Researcher: The surface this nanobody covers is a mostly helical patch on a NIPSNAP domain-containing protein from Burkholderiaceae, mixing small and hydrophobic residues with acidic ones.

The target sequence is: MEHIFIELWKFKDSWKNAGVDVRTQYVENLLPALQGLLSAGIEIVAWGYNDPGMDRRADYDAFGVYRMPNRALFDEFQKAVAGSGWYDYFEHVNAGGTLVSPPDMLRQHIQLVMPGAAPGSGN

The starting nanobody is: QVQLVETGGGLVQPGGSLRLSCTASGFTDDNGQAHWVRQAPGKGLEWLSGIFASGDLGFYADSVKGRFTISRDNAKNTLYLQMNSLQPDDTAVYFCAKWGRVPGGPVQMYWGQGTQVTVSS

Folding the sequences together gives this model.
């Protein structure tokens, strides 16, 4: 079942104060892992910088949006991000889960009914 | 003290097979991807394969896809590379690599010492 994954991140001082060589080596070590995720079927829908003038703007610098083909890759992506040391360099938050059609979502809001237990639950 | 130790290298005939092992010790975090990389004589590093933390899904460079299989036994802290249909140009030192942390420092990539694989008639 397809999952949408949304992440926001913000530069920490540890990233800002690292030298270009340190940042370069870190990114080079990430590239094979990223290619592995794409080859497994994860789609990058978009990466972007968070617009500074947005109304109700989240206090983060960048965003990523992904389509995950199944729950297993949705879970493995989160482990891969944590295991790469990303959080040593970036503040980060996630949102995501399975899709709900707009009519169903609005009906569920009226009834105050939430399907599933946690973001990404397919049950 | 983190360590990665590769074993299983050796001399093999063209068309033969070898299974490499990489045993990890001293890591407190097994959530990261693990990888196999090789360096042929006089050449740079070539990434070969990676595996997700669960051990359920491996991914490969085109040069080894279909011939090499990565696997992982998290209970034994061991990463494997099954190499089939070996050819002379597979001759290299093979390294395992894995993300990990030293106390008080950032997560970084750790490397083993390497194991020699020689494919020769």
């Amino acid at each position: 079942m397809e999952h949408i994954f949304i992440e926001l991140w913000k530069f920490k001082d540890s990233w800002k104060n690292a030298g270009v060589d340190v940042r370069t080596q870190y990114v080079e070590n990430l590239l094979p892992a990223l290619q592995g995720l794409l080859s497994a079927g994860i789609e990058i829908v978009a990466w972007g910088y968070n617009d500074p003038g947005m109304d109700r703007r989240a206090d983060y610098d960048a965003f990523g949006v992904y389509r995950m083909p199944n729950r297993a890759l949705f879970d493995e992506f989160q482990k891969a991000v944590a295991g790469s040391g990303w959080y040593d360099y970036f503040e980060h938050v996630n949102a995501g889960g399975t899709l709900v059609s707009p009519p169903d979502m609005l009906r569920q809001h009226i009834q105050l009914v939430m399907p599933g237990a946690a973001p990404g639950s397919g049950n | 003290q983190v360590q990665l130790v590769e074993t299983g290298g050796g001399l093999v005939q063209p068309g033969g097979s070898l299974r490499l092992s990489c045993t990890a010790s001293g890591f407190t975090d097994d959530n990261g991807q693990a990888h196999w990389v090789r360096q042929a004589p006089g050449k740079g590093l070539e990434w070969l394969s990676g595996i997700f933390a669960s051990g359920d899904l491996g991914f490969y460079a085109d040069s080894v896809k279909g011939r090499f299989t990565i696997s992982r036994d998290n209970a034994k802290n061991t990463l494997y590379l099954q190499m089939n249909s070996l050819q002379p140009d597979d001759t290299a030192v093979y390294f395992c690599a894995k993300w990990g942390r030293v106390p008080g420092g950032p997560v970084q990539m750790y490397w083993g010492q390497g194991t020699q694989v020689t494919v020769s008639s």

Modeller: The structures and outcomes here are computed, not measured, so real binding may differ. Numbering runs sequentially along each chain, not by an antibody scheme. Each candidate mutates the baseline, the best nanobody so far, and is compared with it.

Researcher: In the binder's CDR2 loop, Ser54 hydrogen-bonds to target Glu76. What's the verdict on p.Ser54Arg?

Modeller: Unfavourable, with weaker predicted binding. No reliable pose emerges. Arginine complements glutamate's charge but may be too long here.

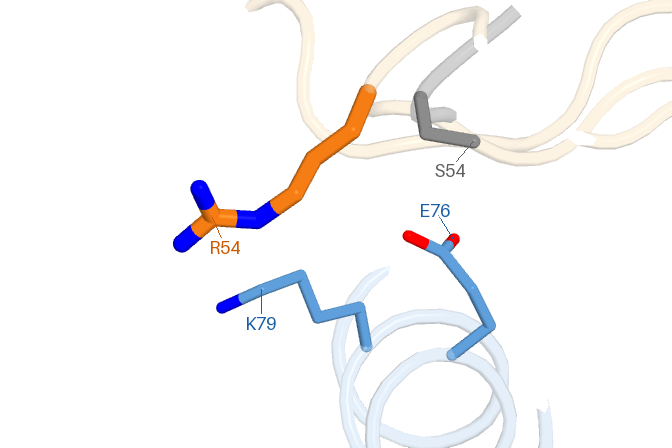
Binder p.Ser54Arg beside target Glu76 and Lys79, with the old side chain gray, the new one orange and target residues blue. Throughout, dashed lines are the polar contacts of just the one model drawn; a bond that most other predictions lack is treated as absent in the text.

Researcher: CDR2's Leu57 rests against target Ala40 and Leu73. What is the expected effect of p.Leu57Ile?

Modeller: It's expected to enhance binding, and becomes the baseline. Ile57 keeps target Leu73, while binder His35 and Trp47 gain target Pro32 and Gln35, respectively. Branching nearer the backbone may reseat the binder, although its Asp56 now approaches the similarly charged target Glu76.

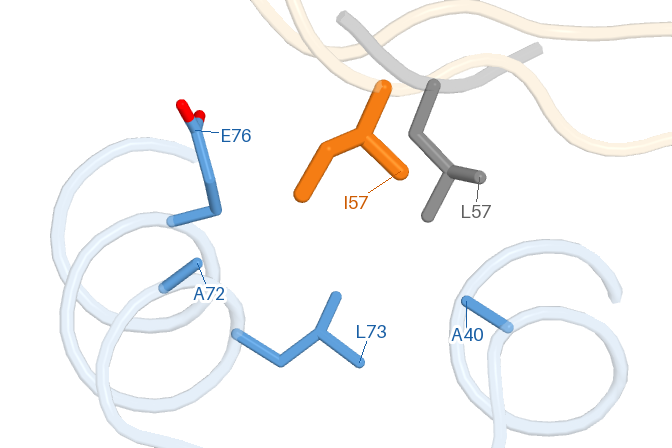
Mutation p.Leu57Ile with target Ala40, Ala72, Leu73 and Glu76.

Researcher: Is p.Ser54Pro + p.Ile57Thr, changing the partners of target Glu76 and Leu73, stronger or weaker?

Modeller: Far weaker, as modelled, without a dependable pose. Proline lacks the hydroxyl and threonine offers less hydrophobic surface; either could matter.

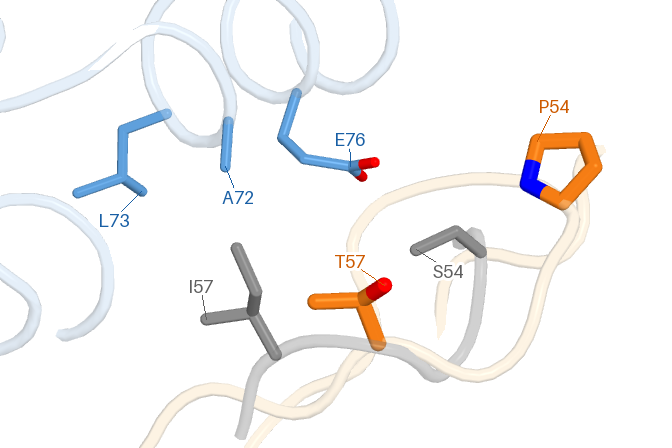
Mutations p.Ser54Pro + p.Ile57Thr with target Ala72, Leu73 and Glu76.

Researcher: In CDR3, Arg101 forms a salt bridge with target Asp88, and Met109 touches target Asn29. How does p.Arg101Gly + p.Met109Gln rate?

Modeller: Strongly negative for predicted affinity. The binder's placement is uncertain. Glycine cannot keep the bridge, but the more polar glutamine may share the blame.

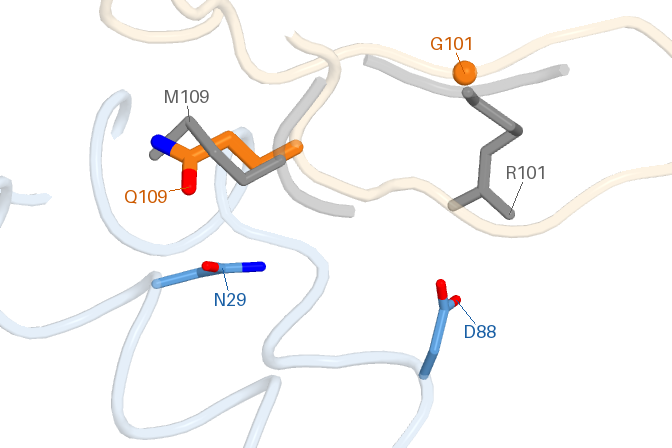
Mutations p.Arg101Gly + p.Met109Gln with target Asn29 and Asp88.

Researcher: CDR3's Val107 lies against target Ser84 and Gly85, its backbone hydrogen-bonding to Asp88. Your verdict on p.Val107Leu?

Modeller: Very unfavourable: predicted binding falls sharply, with no trustworthy pose. Leucine's extra reach may crowd this close approach.

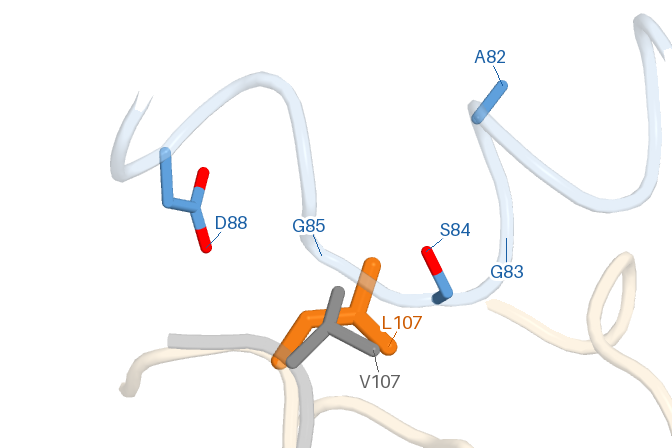
Mutation p.Val107Leu with target Ser84, Gly85 and Asp88.

Researcher: What should I expect from p.Ser54Arg + p.Ile57Asn, at the contacts with target Glu76 and Leu73?

Modeller: It's expected to diminish binding greatly. The pose is unresolved. Arginine is already unfavourable alone, and polar asparagine probably suits the target's leucine poorly.

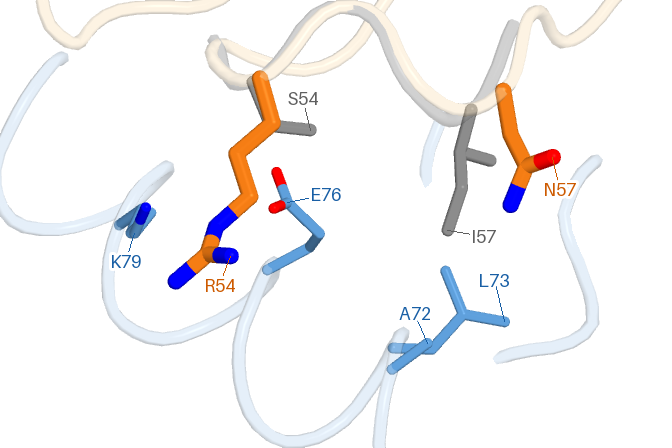
Mutations p.Ser54Arg + p.Ile57Asn with target Ala72, Leu73, Glu76 and Lys79.

Researcher: Met109 meets target Asn29. Stronger or weaker with p.Met109Leu?

Modeller: Stronger in the prediction, so it carries forward. Leucine touches the same residue, so the contacts don't explain the gain.

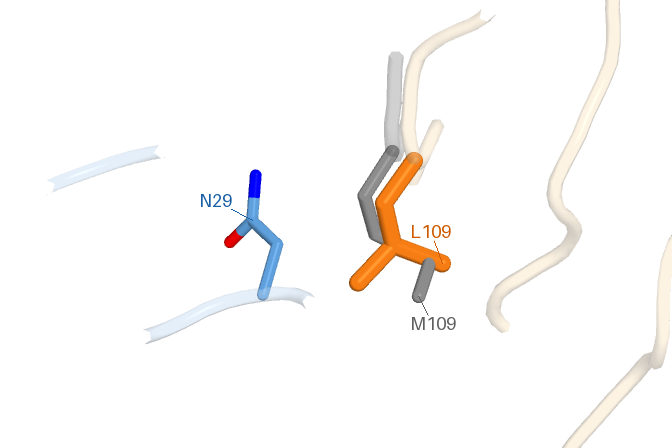
Mutation p.Met109Leu with target Asn29.

Researcher: Rate p.Ser54Lys + p.Arg101His, at the hydrogen bond to target Glu76 and the bridge to target Asp88.

Modeller: Strongly negative for computed affinity. Lys54 only grazes target Glu76 and Lys79, and His101 finds no consistent partner. Both polar links disappear, but their costs can't be separated.

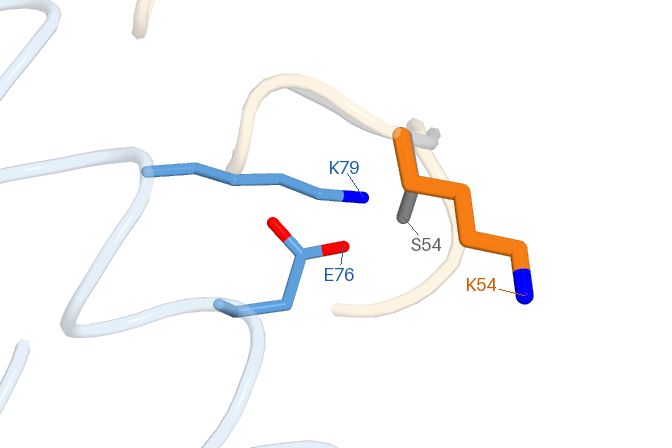
Mutation p.Ser54Lys with target Glu76 and Lys79.

Researcher: CDR2's Ala53 just brushes target Glu76. What's the verdict on p.Ala53Lys?

Modeller: Unfavourable, with weaker modelled binding. Lysine also merely brushes it. Binder Asp56 no longer sits near that glutamate, but binder Ile57 loses a contact with target Ala72, suggesting a shifted loop.

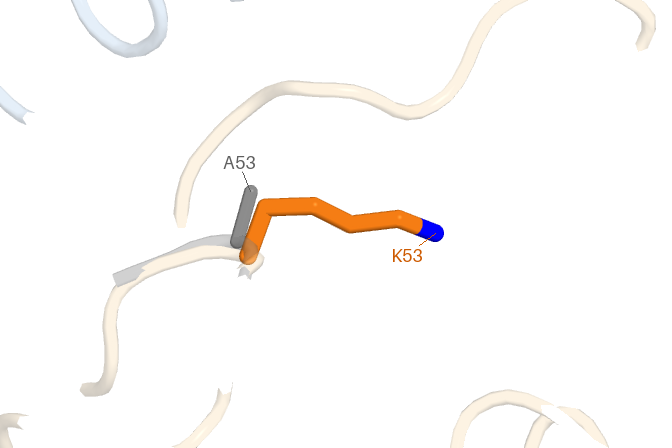
Mutation p.Ala53Lys, with no target residue near enough to draw.

Researcher: In CDR1, Gln33 leans on target Ala33. What is p.Gln33Lys expected to do?

Modeller: It's expected to diminish binding greatly. No convincing pose forms, perhaps because alanine offers nothing to offset a partly buried charge.

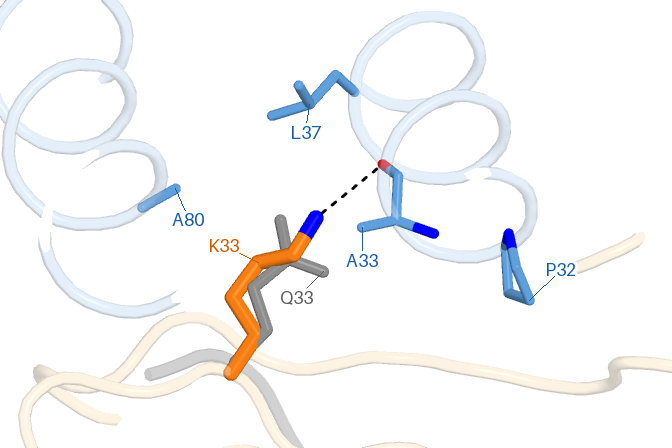
Mutation p.Gln33Lys with target Pro32, Ala33, Leu37 and Ala80.

Researcher: CDR2's Phe59 covers target Gly36. Is p.Phe59Met stronger or weaker?

Modeller: Stronger, as predicted binding goes, and it joins the baseline. Met59 reaches target Gly36 and Ala40, and the binder's framework Trp47 also gains that glycine. A flexible chain may follow the helix better than a rigid ring.

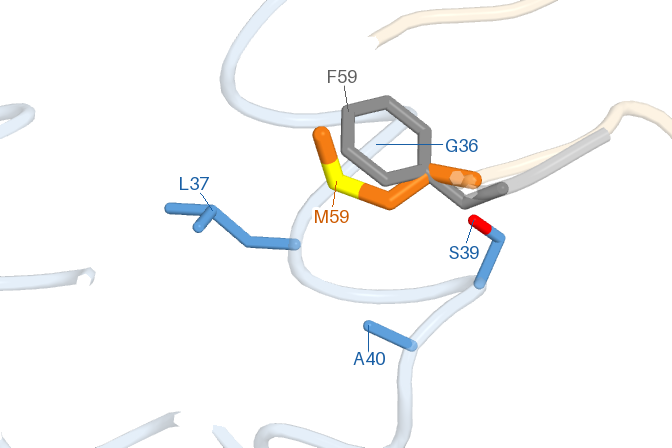
Mutation p.Phe59Met with target Gly36, Leu37, Ser39 and Ala40.

Researcher: Leu109 sits against target Asn29. How does the reversal, p.Leu109Met, rate?

Modeller: Negative for predicted affinity, so leucine stays. Methionine keeps the contact, and binder Trp99 even gains target Gly83. Perhaps leucine has less flexibility to lose on binding.

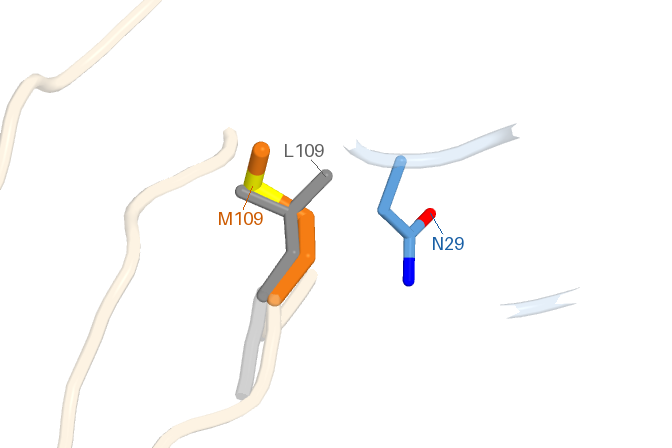
Mutation p.Leu109Met with target Asn29.

Researcher: CDR3's Trp99 spans target Tyr26, Asn29, Leu30 and Ser84, while Val107 meets target Ser84, Gly85 and Asp88. Your verdict on p.Trp99Ser + p.Val107Asn?

Modeller: Unfavourable: computed binding weakens. Ser99 scarcely reaches target Gly83. Asn107 keeps target Ser84 and Gly85 but hydrogen-bonds to Gly83's backbone, and the Asp88 bond goes. Binder Tyr60 adds a backbone hydrogen bond to target Ser39. These new bonds apparently can't offset the losses, which include tryptophan's broad packing.

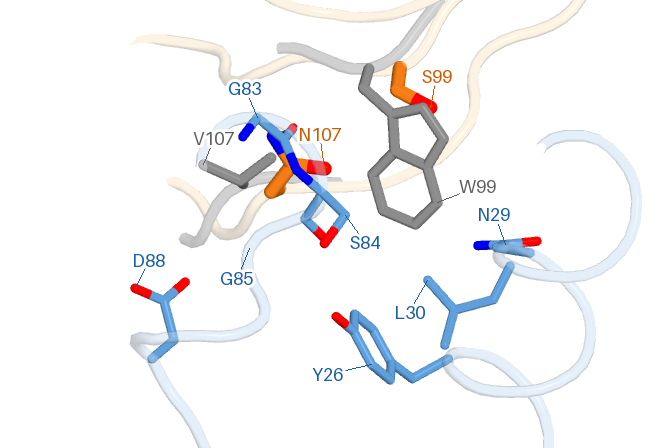
Mutations p.Trp99Ser + p.Val107Asn with target Tyr26, Asn29, Leu30, Gly83, Ser84 and Asp88.

Researcher: Gln33 now touches target Ala33 and Ala80, and CDR2's Asp56 lies near target Glu76. What do you expect from p.Gln33Met + p.Asp56Ser?

Modeller: It's expected to enhance binding greatly, and both enter the baseline. Met33 keeps both alanines, Ser56 hydrogen-bonds to the glutamate, and binder His35 gains target Ala33. A better hydrophobic match and relief of charge repulsion are both plausible, though neither is isolated.

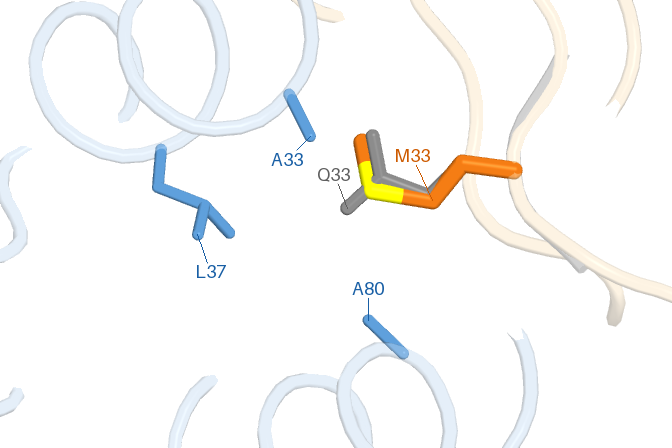
Mutation p.Gln33Met with target Ala33, Leu37 and Ala80.

Researcher: CDR3's Pro106 skims target Asp88 and Tyr89. Stronger or weaker with p.Pro106Lys?

Modeller: Neither; predicted binding is about equal, and proline stays. Lysine only skims those residues and target Ser14, suggesting a peripheral position.

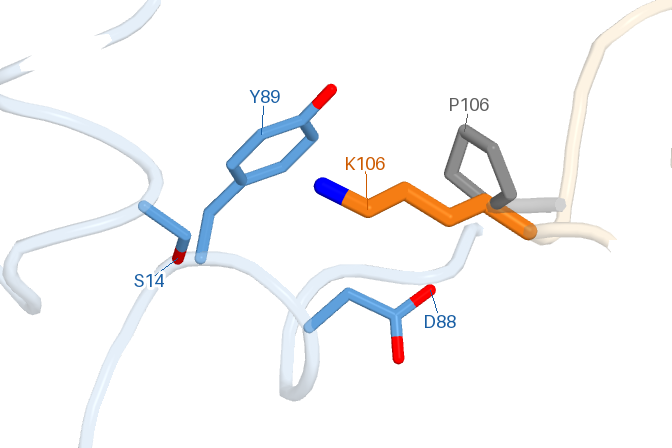
Mutation p.Pro106Lys with target Ser14, Asp88 and Tyr89.

Researcher: CDR2's Phe52 nestles among target Leu37, Leu73, Glu76 and Ala80, and Ser54 bonds to that glutamate. Rate p.Phe52Arg + p.Ser54Tyr.

Modeller: Strongly negative for modelled affinity, with no credible placement. Charge in a largely hydrophobic patch, bulk replacing serine, or both could be responsible.

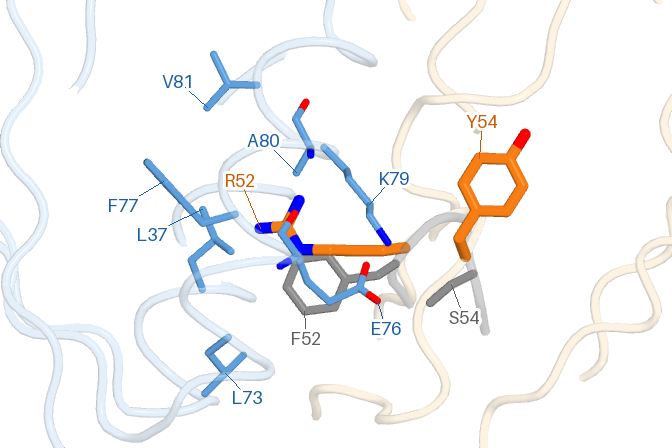
Variant p.Phe52Arg + p.Ser54Tyr laid onto the baseline's pose, with target Leu37, Leu73, Glu76 and Ala80.

Researcher: Met59 contacts target Gly36 and Ala40. What's the verdict on p.Met59Phe?

Modeller: Unfavourable, with weaker predicted binding. Phenylalanine touches both residues here too, so methionine's advantage may lie in fit rather than reach.

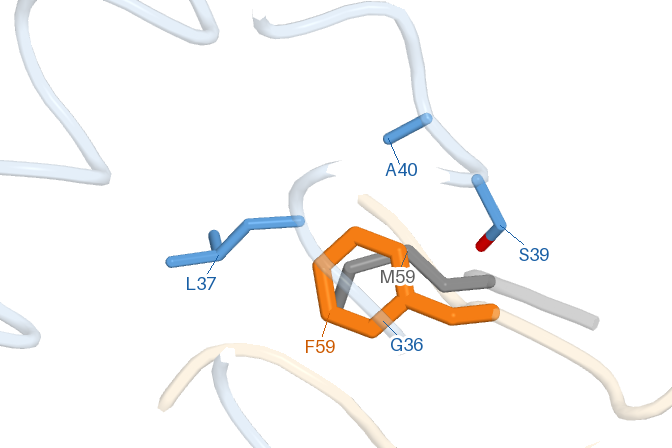
Mutation p.Met59Phe with target Gly36, Leu37, Ser39 and Ala40.

Researcher: Which candidate ranks best overall?

Modeller: The one carrying p.Gln33Met + p.Asp56Ser + p.Leu57Ile + p.Phe59Met + p.Met109Leu. It is predicted to bind far better than the start, with a confidently modelled interface.

Its sequence is: QVQLVETGGGLVQPGGSLRLSCTASGFTDDNGMAHWVRQAPGKGLEWLSGIFASGSIGMYADSVKGRFTISRDNAKNTLYLQMNSLQPDDTAVYFCAKWGRVPGGPVQLYWGQGTQVTVSS

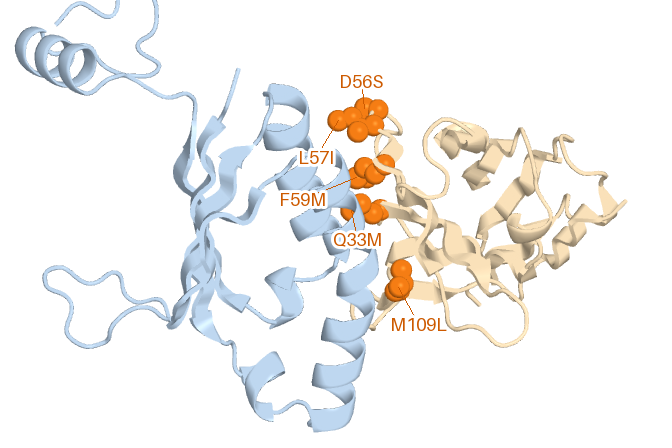
The whole complex, target pale blue and binder pale orange, with side chains that differ from the start as orange spheres.

Researcher: What does this target want from a binder?

Modeller: The predictions favour well-fitted hydrophobic side chains over its helices. Binder Phe52 covers target Leu37 and Leu73, and binder Trp99 covers target Tyr26 and Leu30, though neither aromatic is mutated alone. Binder His35 and Trp47 meet target Pro32. Shape matters around them: isoleucine is preferred at binder position 57, methionine at 59, compact valine at 107 and leucine at 109. Met33 appears to suit the target's alanines.

For the acidic residues, the favoured design offers small hydrogen-bond donors, Ser54 and Ser56, to target Glu76, and Arg101 to target Asp88. The predictions argue against lysine at binder positions 33 and 53, a long side chain at 54, extra bulk at 107 and, probably, an acid at 56. A nearby opposite charge isn't enough; the side chain also has to fit.